Nanobody variants against a DUF1858 domain-containing protein

The site on this DUF1858 domain-containing protein from Eubacteriales poses a mixed chemical problem. Its helices and adjoining loops put acidic and basic side chains beside alanines, valines and glycines, so a binder has to cover small nonpolar residues while accommodating the charges around them. The binder here is a 116-residue nanobody (VHH).

Target sequence: MTKEVIDMAKVTKDMLIGEIIGLDPQMPVVLMEGGMHCVGCPSSQAESLEEAAMVHGIEPDVLVARLNAYLDSVSK

Starting nanobody: QLQLVESGGGLVQAGGSLRLSCTASGSTYGEGWFRQGPGKEREFVAYISLRLGLTYYADSVKGRFTISRDNAKNTLYLQMNSLKSEDTAVYYCAAEDGTKGYSVVWGKGTRVTVSS

Computed backbone of the complex, before any changes:
Amino acid sequence: MTKEVIDMAKVTKDMLIGEIIGLDPQMPVVLMEGGMHCVGCPSSQAESLEEAAMVHGIEPDVLVARLNAYLDSVSK
Amino acid sequence: QLQLVESGGGLVQAGGSLRLSCTASGSTYGEGWFRQGPGKEREFVAYISLRLGLTYYADSVKGRFTISRDNAKNTLYLQMNSLKSEDTAVYYCAAEDGTKGYSVVWGKGTRVTVSS
């Protein structure tokens, strides 16, 4: 169970855009810097990160790494 | 087109060290290392943001691996210390190409084998 606790503290590509932007006030900015330009509307927020990335032609695994690098920097 | 060339893979004994390199042919926004072990899905290893200098590591390598960059050489490094047999994998560098809508470019991979 310890690995699942660690994973729950991190962004995964299955998480919804709406869940991700709720983790920190700067998450919309970090998403847009990673190429995800349509994060501000309600319909985008109901998509998983992987679904949204596929629509925009963005590799979700690298975007996840970018988001987690940011979150790690602001925790602690 | 942005291209990435990895090097530095090889055979090393458990407990040993190895440094991987990845040279980019153009500008990147962020860079990372991923790996794929035998019969496994590709997994995240480490990431560095070029604009902010932020780093992030998979829990399995934290404290043992260090990601860094030489901006003058446009080269990404992964210093791997205290290697274990489970680190055996093909290691891939990846980079965010901001000039092409933030698409990601992958290298061809470099093989690392850790013998016990």

All structures and outcomes below are computed predictions, plausible but not verified by measurement. Numbering is sequential along each chain and follows no antibody scheme. Mutations are always in the binder, and each trial is built on and compared with the template, meaning the best design so far.

Trial 1. L52R replaces a leucine that has no steady contact with the target. It is predicted to be a neutral change, and the starting design remains the template. Binder Arg52 forms a salt bridge with target Glu33, and binder Tyr47 gains a hydrogen bond to target Arg66. These polar contacts may only repay the cost of shedding water.

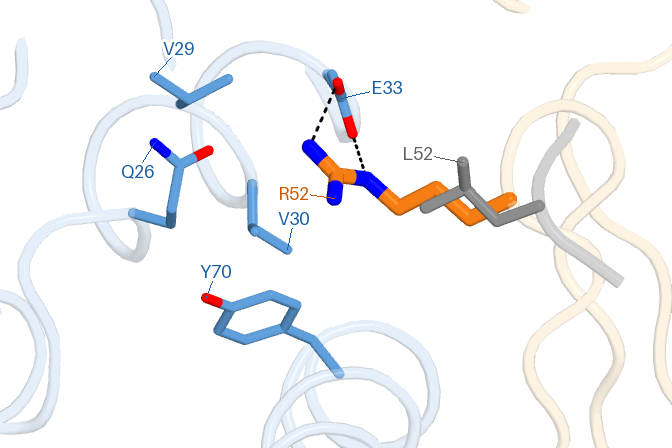
L52R near target Glu33 and Tyr70, with the old side chain gray, the new one orange and target residues blue. These views use one predicted model apiece and draw its polar contacts as dashes; a bond that most other predictions lack is treated as absent in the text.

Trial 2. Y29T, L52R, Y56L and Y102Q come together. Binder Tyr29 grazes target Arg66, Leu52 has no steady partner, Tyr56 lies against target Lys10, Asn68, Ala69 and Asp72, and Tyr102 covers target Glu33, Gly34 and Gly35. With these mutations on the binder, predicted binding is up, and all four enter the template. Thr29 still grazes Arg66, Arg52 pairs with Glu33 and touches target Tyr70, and Leu56 gives up only Lys10. Gln102 keeps the tyrosine's contacts and adds a hydrogen bond to the Glu33 backbone. Slimmer side chains may fit better, but no single mutation can take the credit.

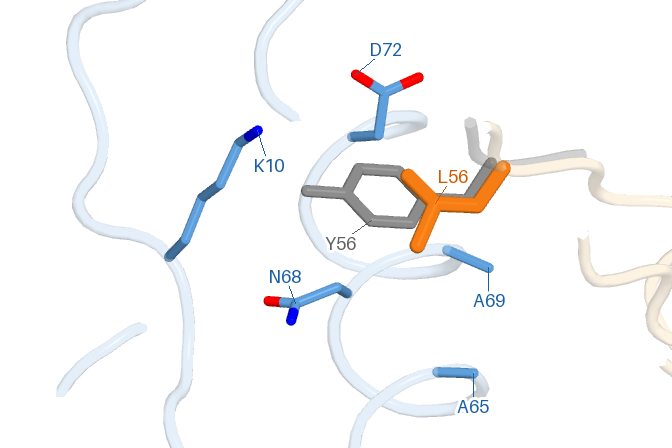
Y56L with target Lys10, Asn68, Ala69 and Asp72.

Trial 3. This trial combines Y47M, R51Q, L54A and L56D. Binder Tyr47 rests on target Ala65, Arg66 and Ala69, Arg51 pairs with target Glu33, and the two leucines cover the target helix between Asn68 and Ser73. Carrying these mutations, the modelled complex appears far less stable than the template. No reliable pose emerges, though stripping so much packing from one helix is a plausible cause.

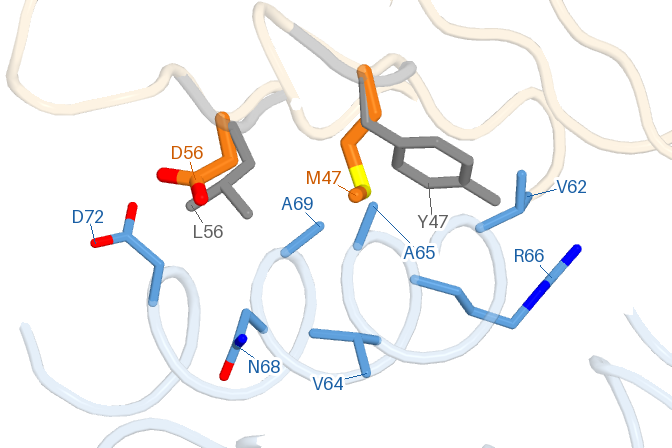
Y47M and L56D laid onto the earlier pose, near target Ala65, Arg66 and Asp72.

Trial 4. R52Y removes the arginine that pairs with target Glu33 and leans on Tyr70. The variant is predicted to be a far worse binder, and it cannot be placed with confidence. Leucine and arginine fare alike in trial 1, so a poorly accommodated ring seems likelier than the lost charge alone.

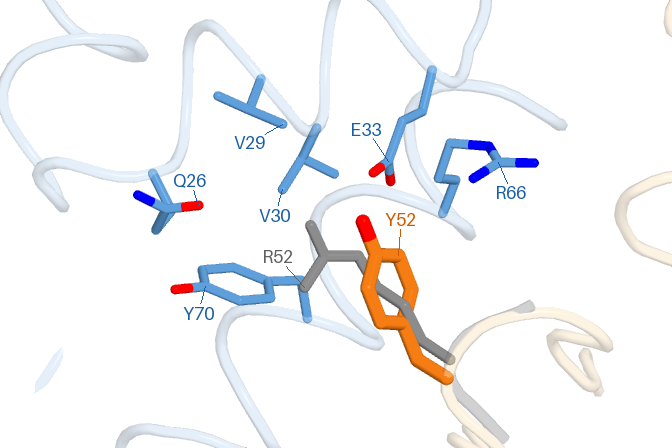
R52Y laid onto the earlier pose, near target Glu33 and Tyr70.

Trial 5. L56S shortens a side chain lying against target Asn68, Ala69 and Asp72. With serine on the binder, predicted binding is up sharply, and this variant becomes the template. Ser56 keeps Asn68 and Ala69 and hydrogen-bonds to the backbone of target Ala65, while binder Trp106 loses touch with target Val62. A small hydroxyl group probably anchors this edge to the helix in a way leucine cannot.

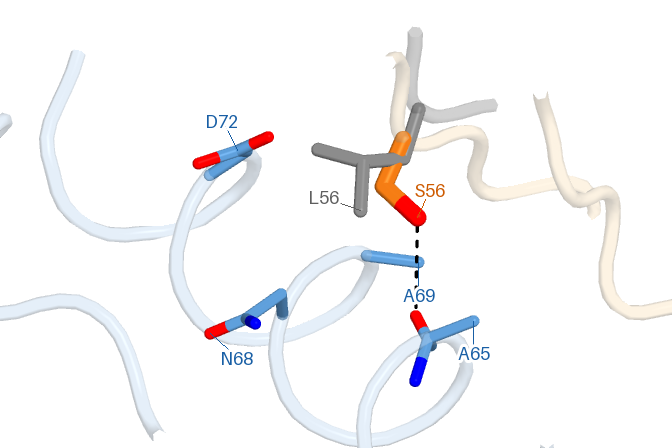
L56S with target Ala65, Asn68, Ala69 and Asp72.

Trial 6. Q102Y replaces the glutamine that bonds to the backbone of target Glu33 and covers Gly34 and Gly35. Carrying it, the modelled complex appears much less stable than the template. Tyr102 still covers the glycines but lacks the bond, and binder Thr29 loses a hydrogen bond that it makes to target Arg66 in the template. The flexible amide likely suits this polar cluster better than a rigid ring.

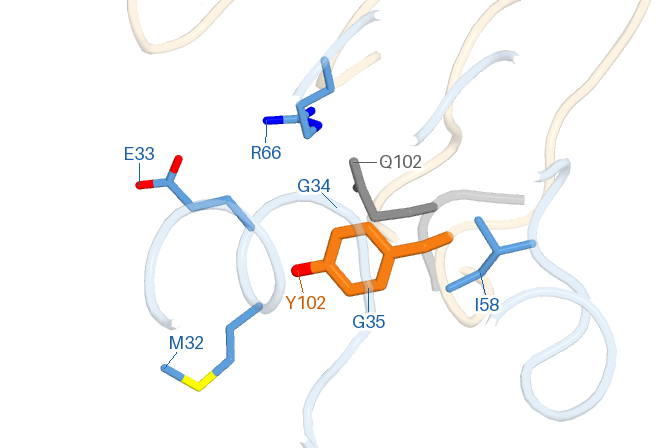
Q102Y with target Glu33, Gly34, Gly35 and Arg66.

Trial 7. T29D changes a threonine that holds target Arg66 through both backbone and side-chain hydrogen bonds. The prediction is a worse binder. Asp29 trades those bonds for a salt bridge to the same arginine, which suggests that hydrogen-bond geometry matters more than charge at this position.

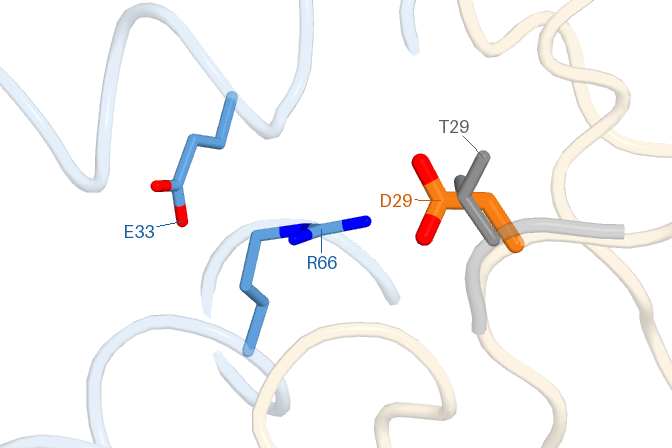
T29D with target Glu33 and Arg66.

Trial 8. V104A trims a valine seated against target Glu59 and Val62. With alanine there, predicted binding is far below the template's. Ala104 reaches only Glu59, and binder Ser56 loses target Asn68. Although binder Trp106 regains Val62, it apparently cannot make up for the two missing methyl groups.

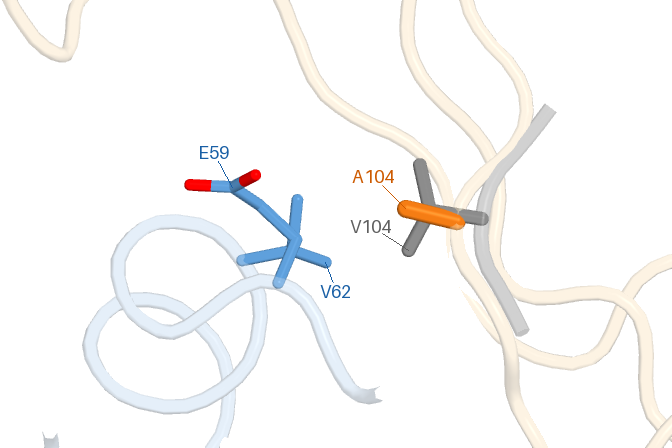
V104A with target Glu59 and Val62.

Trial 9. R52L, L54S, S56Y and Q102Y are applied together. Binder Arg52 and Gln102 both engage target Glu33, Leu54 covers target Ala69, Tyr70 and Ser73, and Ser56 bonds to target Ala65. Carrying the set, the modelled complex appears far less stable. Leu52 only brushes Tyr70, Ser54 keeps just Ala69, bonding to its backbone, and Tyr56 loses the Ala65 bond. Binder Thr29 and Tyr47 each drop a bond to target Arg66. Tyr102 does retain the Glu33 backbone bond here and reaches target His37, but the combined losses seem to dominate.

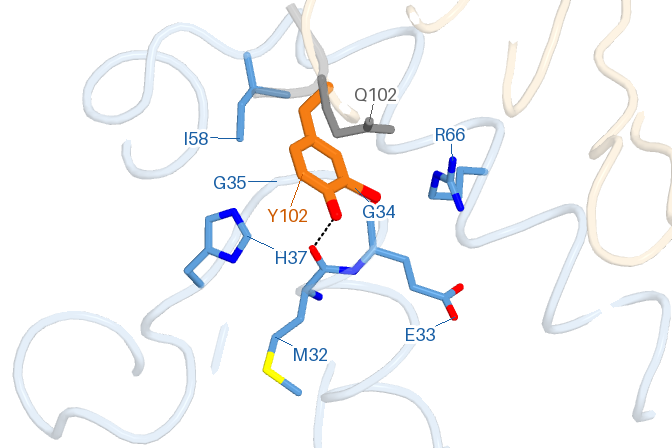
Q102Y with target Glu33, Gly34, Gly35 and His37.

Trial 10. R52I, S56Y, G98A and Q102Y alter three residues that bond to target Glu33 or Ala65, plus a glycine with no steady contact. This is predicted to be a much poorer binder. Its pose is too uncertain to read contacts from, and the part played by G98A cannot be separated from the rest.

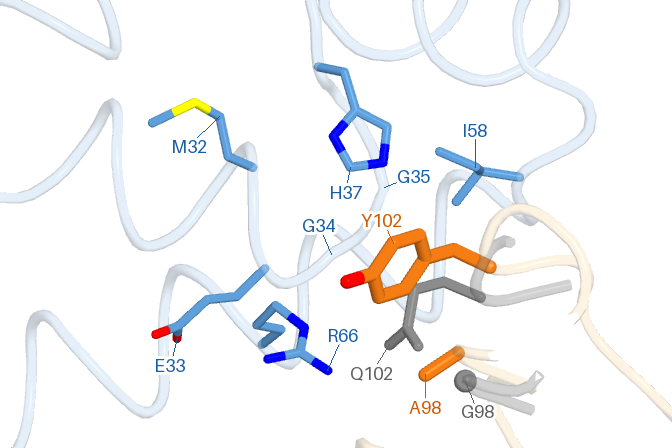
Q102Y and G98A near target Glu33, Gly35 and His37.

Trial 11. R52I, L54S, S56Y and Q102Y change the binder's links to target Glu33 and to the helix from Ala65 to Ser73. With these on the binder, predicted binding is down steeply. The Glu33 salt bridge and the backbone bonds to Glu33 and Ala65 disappear, as do two bonds to target Arg66. The new bond from binder Ser54 to the backbone of target Ala69 is presumably too little compensation.

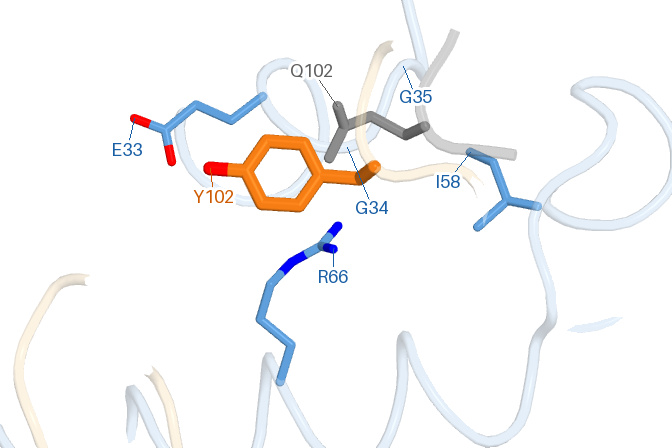
Q102Y with target Glu33, Gly34 and Ile58.

Trial 12. Y47E replaces a ring that lies across target Ala65, Arg66 and Ala69 and hydrogen-bonds to the arginine. Carrying it, the modelled complex appears far less stable, with no dependable pose. Glutamate could in principle pair with Arg66, but it is probably a poor substitute for an aromatic face over two alanines.

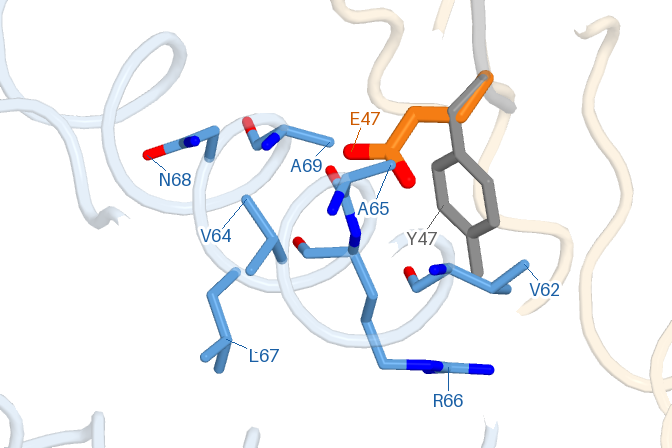
Y47E laid onto the earlier pose, near target Ala65, Arg66 and Ala69.

Trial 13. The mutations are R51L, L54D, Q102R and V104I. Binder Arg51 now only grazes target Glu33, Leu54 covers target Ala69, Tyr70 and Ser73, Gln102 bonds to the Glu33 backbone, and Val104 meets target Glu59 and Val62. The prediction is a far worse binder. Leu51 settles against Glu33 and Ile104 keeps the valine's partners, but Asp54 loses Tyr70, which binder Arg52 picks up, and Arg102 merely skims target Gly35. Positions 54 and 102 are plausible causes, though neither is isolated.

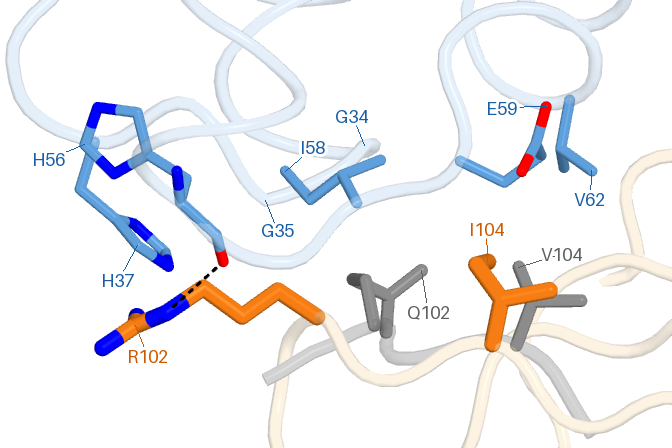
Q102R and V104I with target Gly35, Glu59 and Val62.

Trial 14. Q102A removes the amide that bonds to the backbone of target Glu33 beside Gly34 and Gly35. With alanine on the binder, predicted binding falls a long way. Ala102 scarcely reaches the glycines, and binder Thr29 again loses a bond to target Arg66. Taken with trial 6, this suggests that both the reach and the polar tip of glutamine matter.

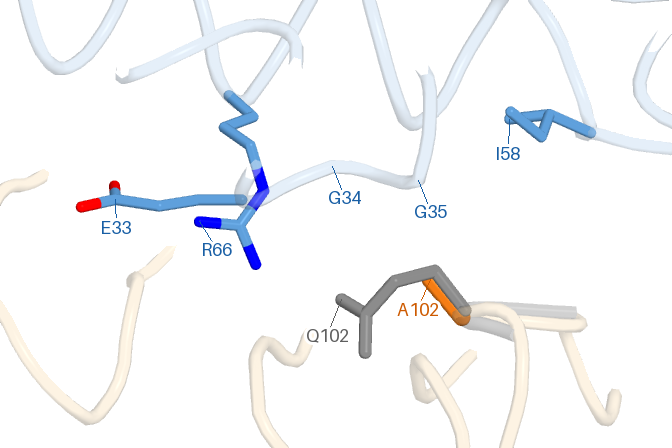
Q102A with target Glu33, Gly34 and Gly35.

Trial 15. G30R, Y47K, S56D and V104Y span the interface. Binder Gly30 brushes target Arg66, Tyr47 and Ser56 hold the target helix around Ala65, and Val104 sits on target Glu59 and Val62. Carrying all four, the modelled complex appears much less stable and has no trustworthy pose. New positive charges near Arg66 and crowding at Val62 could both contribute.

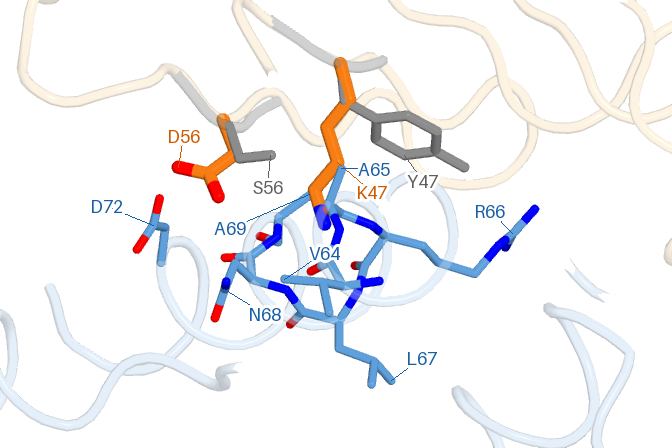
Y47K and S56D laid onto the earlier pose, near target Ala65, Arg66 and Asp72.

Trial 16. G101E adds an acidic side chain where glycine lightly touches target Gly35 and Ile58. The variant is predicted to bind far worse. Glu101 makes only glancing contact with target Gly34 and Gly35, and binder Thr29 loses a bond to target Arg66, hinting at a shift in the binder's loops.

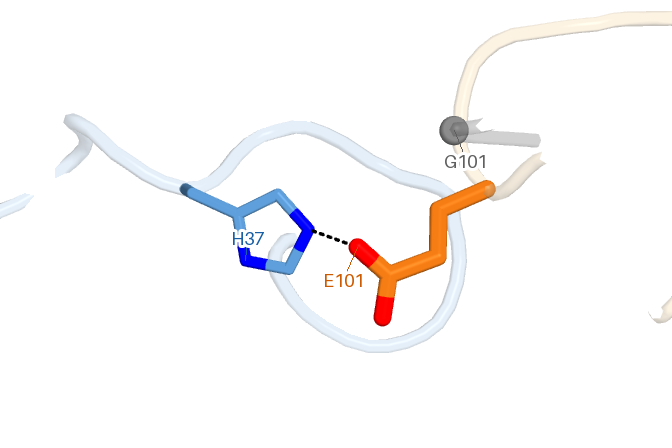
G101E beside target His37.

Trial 17. G101V puts a branched, nonpolar side chain at the same glycine, next to target Gly35 and Ile58. With valine on the binder, predicted binding is down by a wide margin. Val101 finds no steady partner, and the same Thr29 bond goes, although binder Trp106 gains target Val62. Since two unlike replacements both do badly, the loop probably needs glycine's small size or backbone freedom.

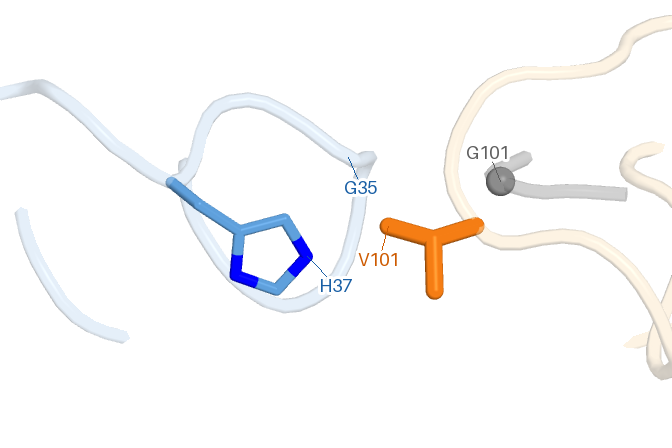
G101V beside target Gly35 and His37.

Trial 18. Y47I, R51H, L54K and Q102N change two residues that cover the target helix from Ala65 to Ser73, one that grazes target Glu33 and one that bonds to its backbone. Carrying them, the modelled complex appears far less stable than the template. The pose is unresolved, so poorer helix packing and an amide too short to reach remain conjectures.

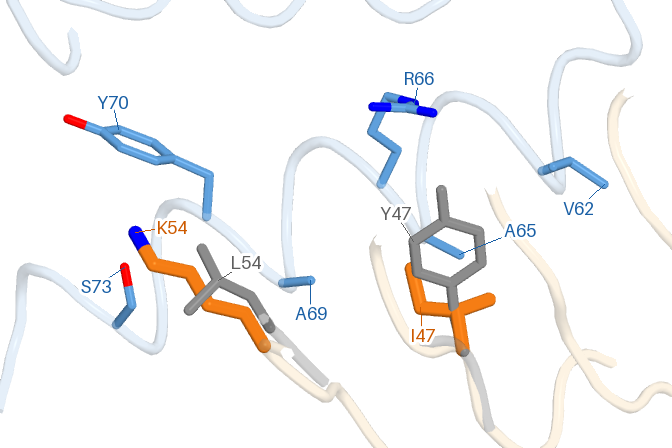
Y47I and L54K laid onto the earlier pose, near target Arg66, Ala69 and Tyr70.

Trial 19. S49D replaces a serine with no steady target contact. The variant is predicted to be a better binder and becomes the template. Asp49 forms a salt bridge with target Arg66, although it sits near the like charge of target Glu33 and binder Thr29 loses its backbone bond to the arginine. The bridge apparently outweighs both costs, perhaps because, unlike T29D, it recruits an unused position and leaves the threonine's side-chain bond intact.

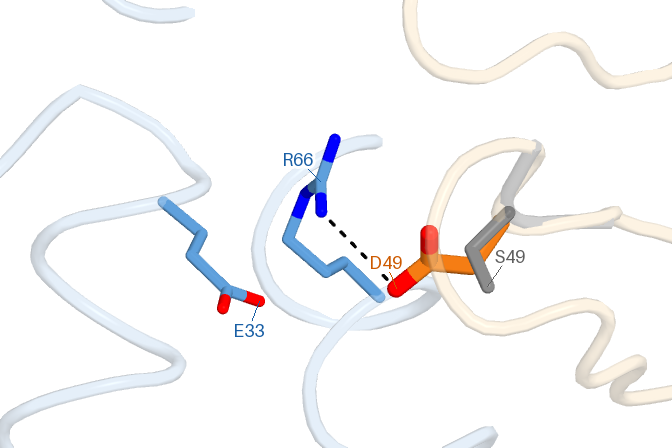
S49D with target Glu33 and Arg66.

The best design overall is that of trial 19. It differs from the start by Y29T, S49D, L52R, Y56S and Y102Q, is predicted to bind far better, and has a confidently modelled interface.

Final nanobody: QLQLVESGGGLVQAGGSLRLSCTASGSTTGEGWFRQGPGKEREFVAYIDLRRGLTSYADSVKGRFTISRDNAKNTLYLQMNSLKSEDTAVYYCAAEDGTKGQSVVWGKGTRVTVSS

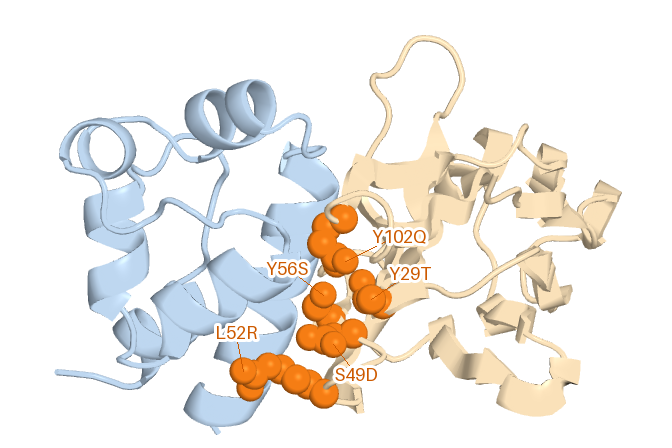
The final complex, with the target pale blue, the binder pale orange and side chains that differ from the start as orange spheres.

The predictions favor a binder that surrounds target Arg66 with partners: hydrogen bonds from Thr29 and Tyr47, and salt bridges from Asp49 and Glu96. Along the same helix they favor nonpolar cover, with binder Phe34, Tyr47 and Val104 over target Val62, binder Phe44 and Tyr47 over target Ala65, and binder Leu54 over target Ala69, Tyr70 and Ser73.

They also favor neutral polar side chains sized to reach the target backbone, namely serine at binder position 56 for Ala65 and glutamine at 102 for Glu33, with glycine kept at 101. Binder Arg42, Arg52 and Asp59 pair with target Glu59, Glu33 and Lys10 respectively, though Arg52 alone brings no predicted gain and the other two are untested. The single changes to avoid, on these predictions, are aspartate at 29, glutamate at 47, tyrosine at 52, a return to leucine at 56, glutamate or valine at 101, tyrosine or alanine at 102, and alanine at 104.